The target is a transcriptional regulator of the PadR-like family.

Target sequence: MAPGLFDKISSALKEDMSQTTPMKRLISLNTYDCLWVYVLKILSEKPVHAYALRKMIEERFGFEPGMVSAYKVLYLLLQEGYVKSRESGRVTNYEITSQGKKIIEAARKFYESQAKILKK

Starting binder: QDEILAVKEMLFSPEQARELLAKTKANGEAERLLRALARESRREGDSPPAFDRIAMKLIGILAKNGILDMSNQ

The two are predicted to dock like this:
């Protein structure tokens, strides 16, 4: 069983800071409440079907999104043009668009800038 | 019947499930999709593509009819 996100953070911090109220809030805001980032990251690497996304997020990033949240985010990304669908027989795969690649790169720059603010 | 409730609880909180029951009676397509999703969730051998298609269509109907809060991503 792969280690969860909180286990990874606790290991990196050499103490269990992940269970503190401010860290729980920070993690939640940047994972469960910002799920589109992780969906686009996965889709930037390969097309996948919707059913796979929840498990891939858990395996890759150490947290499991709710089922409604995953389909809802995917629906919104489709409507806004960051993702497109491609049907192959009975299977619908989703893949990132050029606009999706731009917004995930902007997110990367945003997180990089936030980390720099916290530098000593 | 119990199957439909189980699917609603799997997808939604108890409060959302109760609200959706009332609103899906006013929207026959949403009710048909919930029944179809319940059948797919119970099929032996599991069929993710059929489940995916029904789930995505249901989300779209709920969003377009203002039944599902789409403000949080």
């Amino acid at each position: 069983m792969a280690p969860g996100l909180f286990d990874k953070i606790s290991s990196a911090l050499k103490e269990d800071m992940s269970q503190t109220t401010p860290m729980k809030r920070l993690i939640s805001l940047n994972t469960y409440d910002c799920l589109w980032v992780y969906v686009l990251k996965i889709l930037s690497e390969k097309p996948v079907h919707a059913y796979a996304l929840r498990k891939m997020i858990e395996e890759r990033f150490g947290f499991e999104p709710g089922m409604v949240s995953a389909y809802k985010v995917l629906y919104l990304l489709l409507q806004e043009g960051y993702v497109k669908s491609r049907e192959s027989g009975r299977v619908t795969n989703y893949e990132i668009t050029s606009q999706g690649k731009k917004i995930i790169e902007a997110a990367r720059k945003f997180y990089e800038s936030q980390a720099k603010i916290l530098k000593k | 019947q119990d199957e439909i409730l189980a699917v609603k609880e799997m997808l939604f909180s108890p409060e959302q499930a109760r609200e959706l029951l009332a609103k899906t009676k006013a929207n026959g397509e949403a009710e048909r999709l919930l029944r179809a999703l319940a059948r797919e969730s119970r099929r032996e051998g599991d069929s993710p593509p059929a489940f995916d298609r029904i789930a995505m269509k249901l989300i779209g109907i709920l969003a377009k009819n203002g039944i599902l809060d789409m403000s949080n991503q």

All structures and binding outcomes here are computed predictions, not measurements.

## Design 1

How does D52E+M56L+M70A look for binding? Poor: predicted binding falls far below that of the starting binder, our first reference. There, binder D52 hydrogen-bonds to target Y71 and the backbone of A50 and Y51, while both methionines rest on target Y75. The variant cannot be placed reliably, so its contacts are unknown, and no single substitution can be blamed.

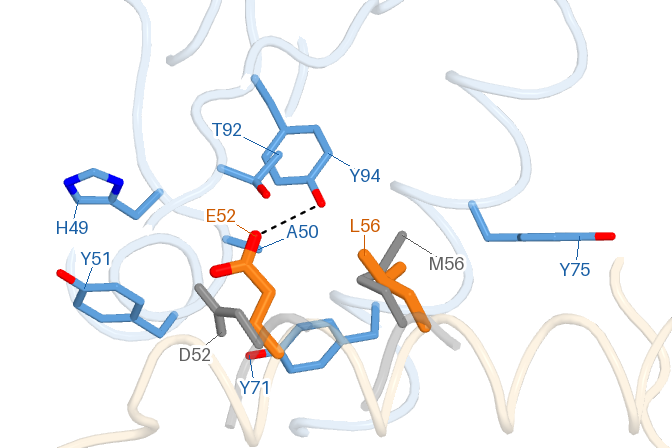
D52E and M56L near target A50, Y51, Y71 and Y75, with old side chains gray, new ones orange and target residues blue. The close-ups each come from a single predicted structure, whose polar contacts are dashed; the text counts only contacts that most of the models share.

## Design 2

Any binding benefit from D46E? No predicted benefit and no harm, so the reference stays. Binder D46, in a loop, has no stable target contact, and the longer glutamate only grazes target Y51.

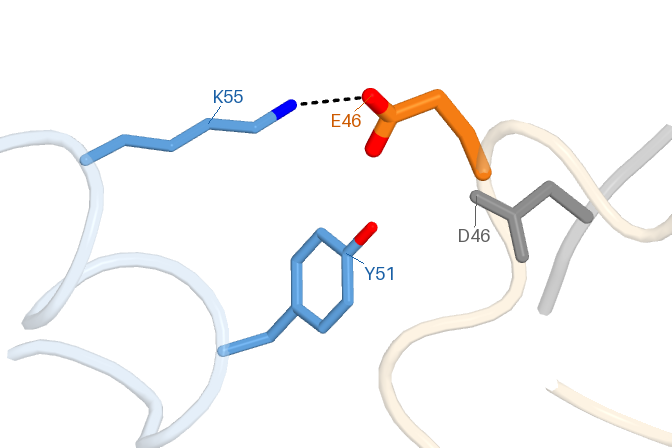
D46E with target Y51 and K55.

## Design 3

Is Q16E expected to keep, gain or lose binding? It is likely to keep it, and the reference is unchanged. Neither side chain at this site in binder helix 2 engages the target.

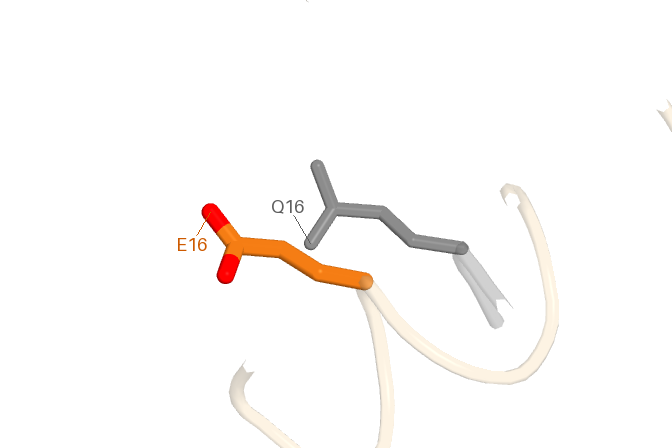
Q16E, with no target residue close enough to draw.

## Design 4

How would D46L change the interaction? It is predicted to strengthen it, and this design becomes the reference. Leucine lies against target Y51, which aspartate does not engage. Since glutamate brings no gain here, a nonpolar surface probably suits the tyrosine ring better than a charge.

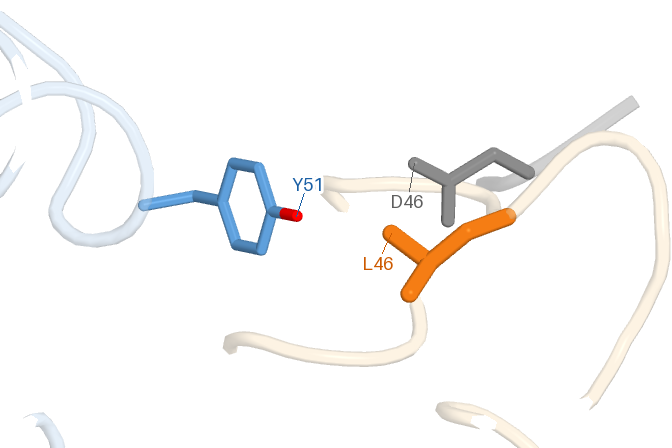
D46L beside target Y51.

## Design 5

Can I order F12N+M56F+I59V without worrying about losing binding? Yes, predicted binding holds steady, though the reference stays. Binder N12 trades target V68 for Y32 and a hydrogen bond to the G66 backbone. In binder helix 4, F56 adds target A50 and Y94 to methionine's contacts, and V59 adds target K72. Binder R53 and A63 lose contacts, so gains and losses may cancel.

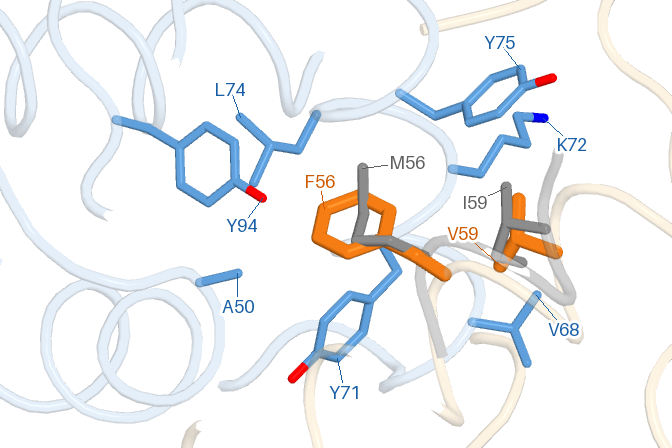
M56F and I59V among target A50, Y71, K72, Y75 and Y94.

## Design 6

How does D52K+K64R+Q73E look for binding? Poor: modelled binding deteriorates sharply, and the design is dropped. In the reference, binder K64 skims target Y75, and binder Q73 touches target K72, V73 and L76. No dependable arrangement emerges for the variant. Reversing the charge of binder D52 plausibly breaks its hydrogen bonds, but that effect is not isolated.

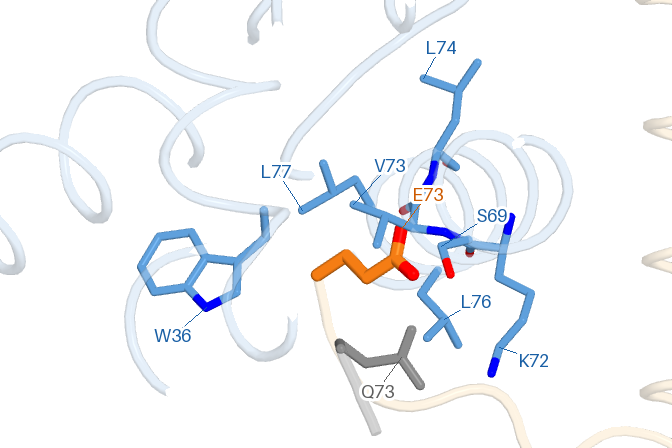
Q73E, overlaid on the earlier design's pose, near target K72, V73 and L76.

## Design 7

Any binding benefit from M56T? None: it is a predicted liability and is not kept. Binder M56 lies against target Y71, L74 and Y75, whereas threonine only brushes target Y71 and Y94. The short, polar side chain probably cannot cover this hydrophobic patch.

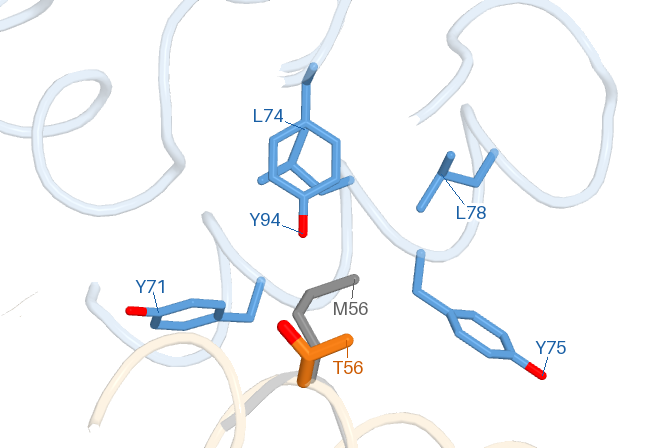
M56T with target Y71, L74, Y75 and Y94.

## Design 8

Should F51H+M70I+Q73D keep, gain or lose binding? It is expected to lose a great deal, so the reference stands. Binder F51 spans target Y51, M67 and Y71, but histidine retains only Y71. In the binder's tail, I70 loses target Y75 and scarcely reaches K72 and L76, while D73 gives up target K72 and V73. Thinner packing at all three sites may contribute.

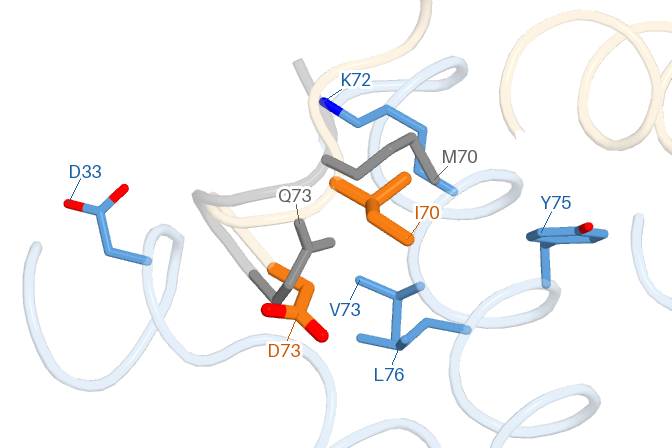
Q73D and M70I near target K72, V73, Y75 and L76.

## Design 9

How would A63P change the interaction? It would greatly weaken it, by prediction, and is discarded. Binder A63 touches target Y75, and proline does not. Binder M10, R53 and M70 also lose contacts. Proline lacks the backbone NH that a helix relies on, so it probably distorts helix 4.

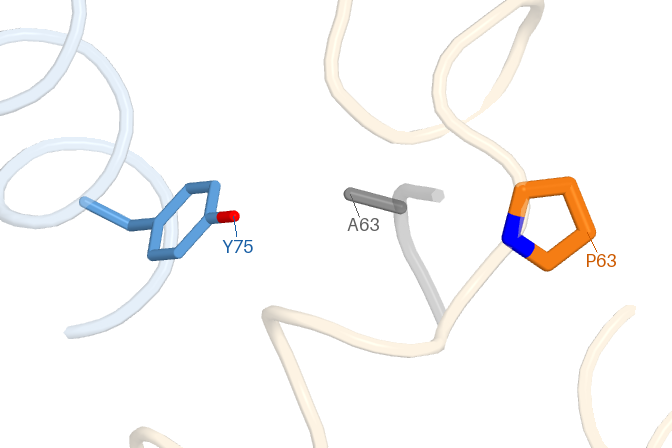
A63P beside target Y75.

## Design 10

Can I order E3A+A6E+L46S without risking binding? No, predicted binding drops, and the reference remains. Positions 3 and 6 in binder helix 1 have no lasting target contact before or after. Serine loses leucine's contact with target Y51, the likeliest cause given Design 4.

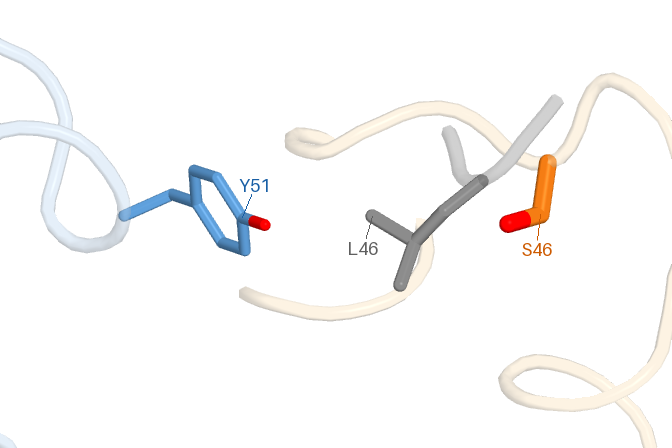
L46S beside target Y51.

## Design 11

How does F12M look for binding? Unremarkable: computed binding is about the same, and F12 stays. Both residues in this binder loop rest on target V68, suggesting that the contact needs no aromatic ring.

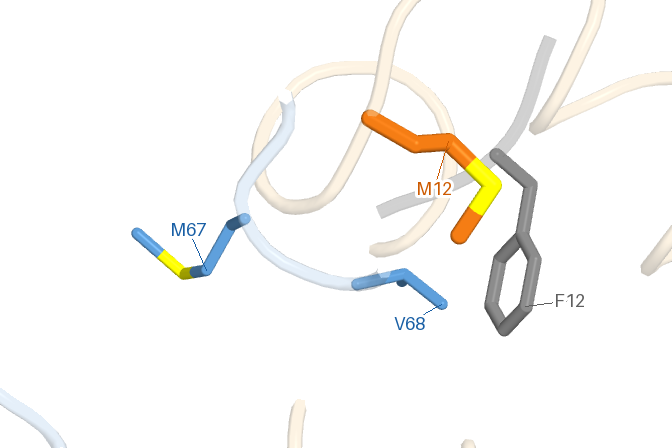
F12M with target M67 and V68.

## Design 12

Any binding benefit from L11G? None: it is a liability in the model, so leucine stays. Binder L11, in helix 1, covers target M67 and V68, and glycine reaches neither. Binder L46 and F51 also lose target Y51, while binder E31 and L34 pick up target V68, suggesting that the binder shifts.

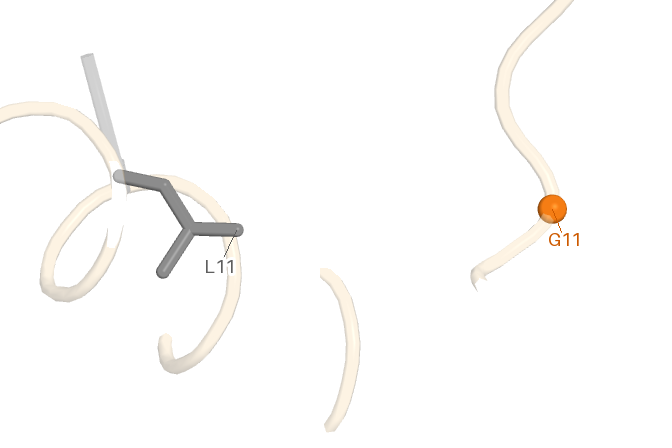
L11G, with the old binder overlaid on the new pose and no target residue near enough to draw.

## Design 13

Is A55F+M56V expected to keep, gain or lose binding? It is likely to lose binding and is set aside. Binder F55 keeps alanine's contact with target Y71 and adds M67, but binder V56 loses target L74 and Y75. Binder M10, L11 and L46 shed contacts too. The shorter residue at 56 echoes M56T, although bulk at 55 could also matter.

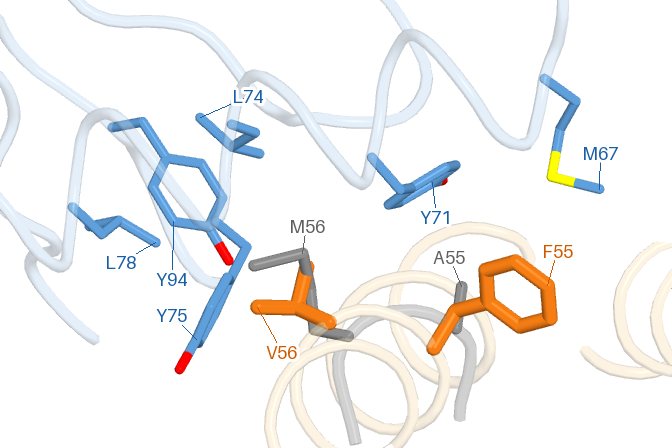
M56V and A55F among target M67, Y71, L74 and Y75.

## Design 14

How would P48E+G60A+Q73W change the interaction? It is predicted to strengthen it, and all three substitutions enter the reference. In binder helix 4, E48 keeps target Y51 and adds a hydrogen bond to target H49, while A60 settles against target Y75, which glycine hardly reaches.

At the binder's end, W73 keeps the backbone hydrogen bond to target L35 and adds one to W36. It retains target L76 and exchanges K72 and V73 for L77 and E80. A broad indole plausibly suits those leucines, but the substitutions' separate contributions are unknown.

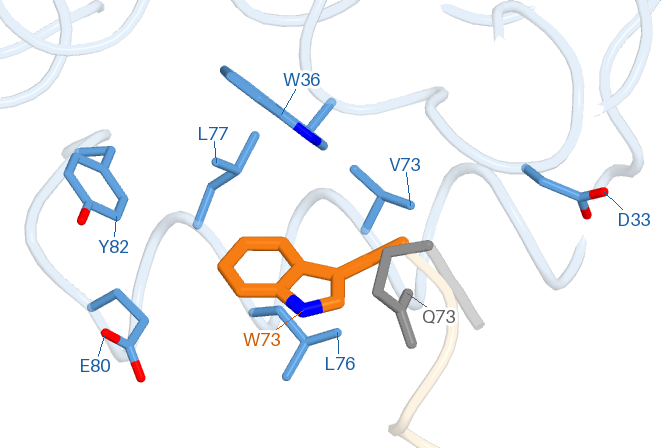
Q73W with target W36, L76, L77 and E80.

## Design 15

Can I order M56Y+N72V without fear of losing binding? No, binding is expected to drop, and the reference holds. Binder Y56 keeps target Y75 but trades Y71 for L78. In the tail, valine cannot make the side-chain hydrogen bond from binder N72 to target D33. Either change could account for the decline.

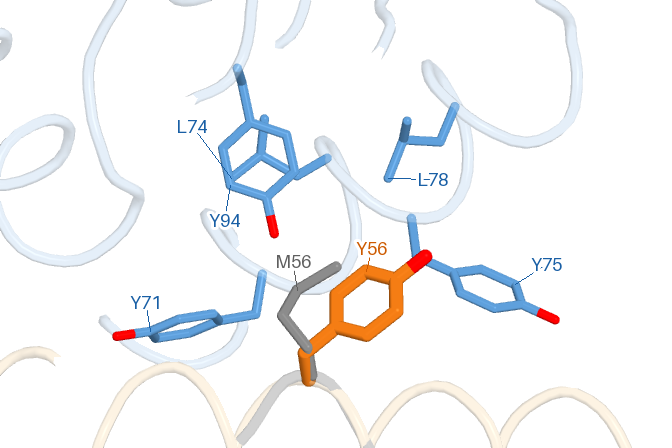
M56Y near target Y71, Y75 and L78.

## Design 16

How does P49H+N65Y look for binding? Promising: predicted binding improves, making this the reference. Binder H49 keeps proline's contact with target V91 and adds one with the target's own H49. Binder position 65 has no steady target contact either way. Binder E44 gains a salt bridge to target R90, although binder L46 loses target Y51 and binder E48 loses its hydrogen bond. A readjustment around the start of helix 4 may explain the gain, but neither substitution is tested alone.

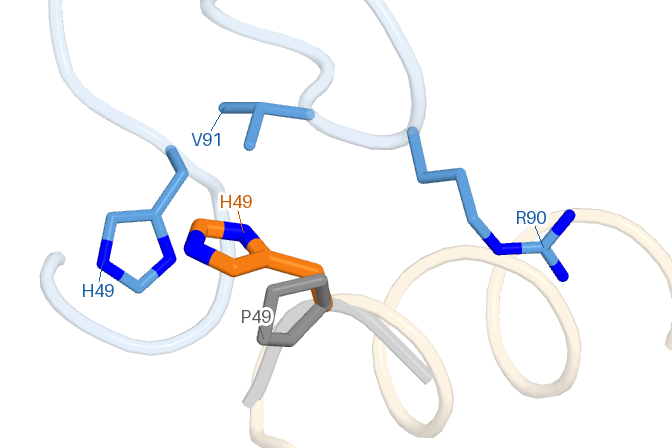
Binder P49H with target H49, R90 and V91.

## Design 17

Any binding benefit from V7L? Neither benefit nor harm is predicted, so V7 stays. Neither residue at this site in binder helix 1 makes a lasting target contact.

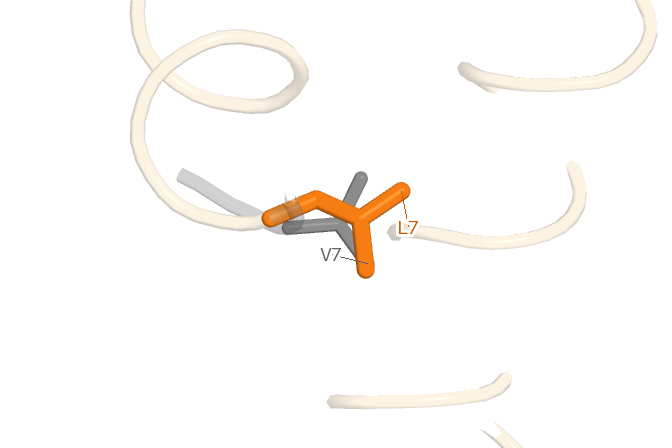
V7L, with no target residue within drawing range.

## The final design

The best design carries D46L+P48E+P49H+G60A+N65Y+Q73W. It is predicted to bind far better than the starting binder, and its interface is modelled with confidence.

Final binder: QDEILAVKEMLFSPEQARELLAKTKANGEAERLLRALARESRREGLSEHAFDRIAMKLIAILAKYGILDMSNW

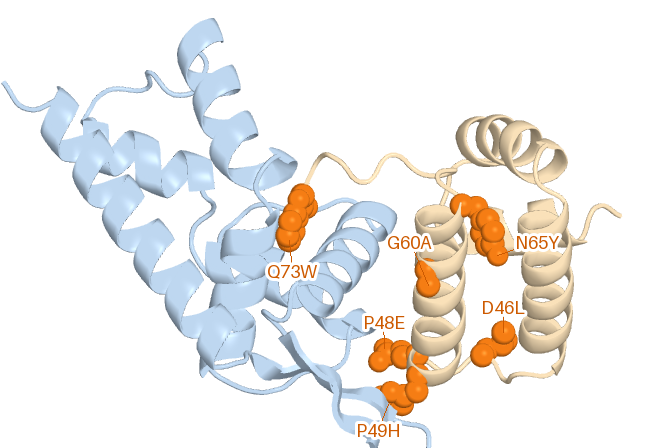
The final complex, with the target pale blue, the binder pale orange and side chains that differ from the start as orange spheres.

## What this target wants

The predictions favor a helix with a nonpolar face against target Y71 and Y75, formed by binder F51, A55, M56, I59, A60 and A63. Position 56 appears to need hydrophobic reach: methionine serves, and phenylalanine is tolerated in one combination. Threonine fares worse, as do combinations containing leucine, valine or tyrosine. Nearby, binder L11 supplies a useful nonpolar contact with target M67, while position 12 is more forgiving. Leucine is favored at binder position 46, though its contact with target Y51 is absent from the final model.

Polar contacts flank this face. The favored design keeps binder D52 hydrogen-bonded to target H49, Y71 and the A50 and Y51 backbone, and pairs binder E44 with target R90. Binder E48 and H49 both lie against target H49. In the tail, binder N72 hydrogen-bonds to target D33, and the large side chains of binder M70 and W73 cover target L76. Several of these preferences rest only on contacts or combined substitutions.

The predictions argue against proline at binder position 63, glycine at 11 and short side chains at 56. Less directly, they also discourage replacing binder F51, D52 or M70.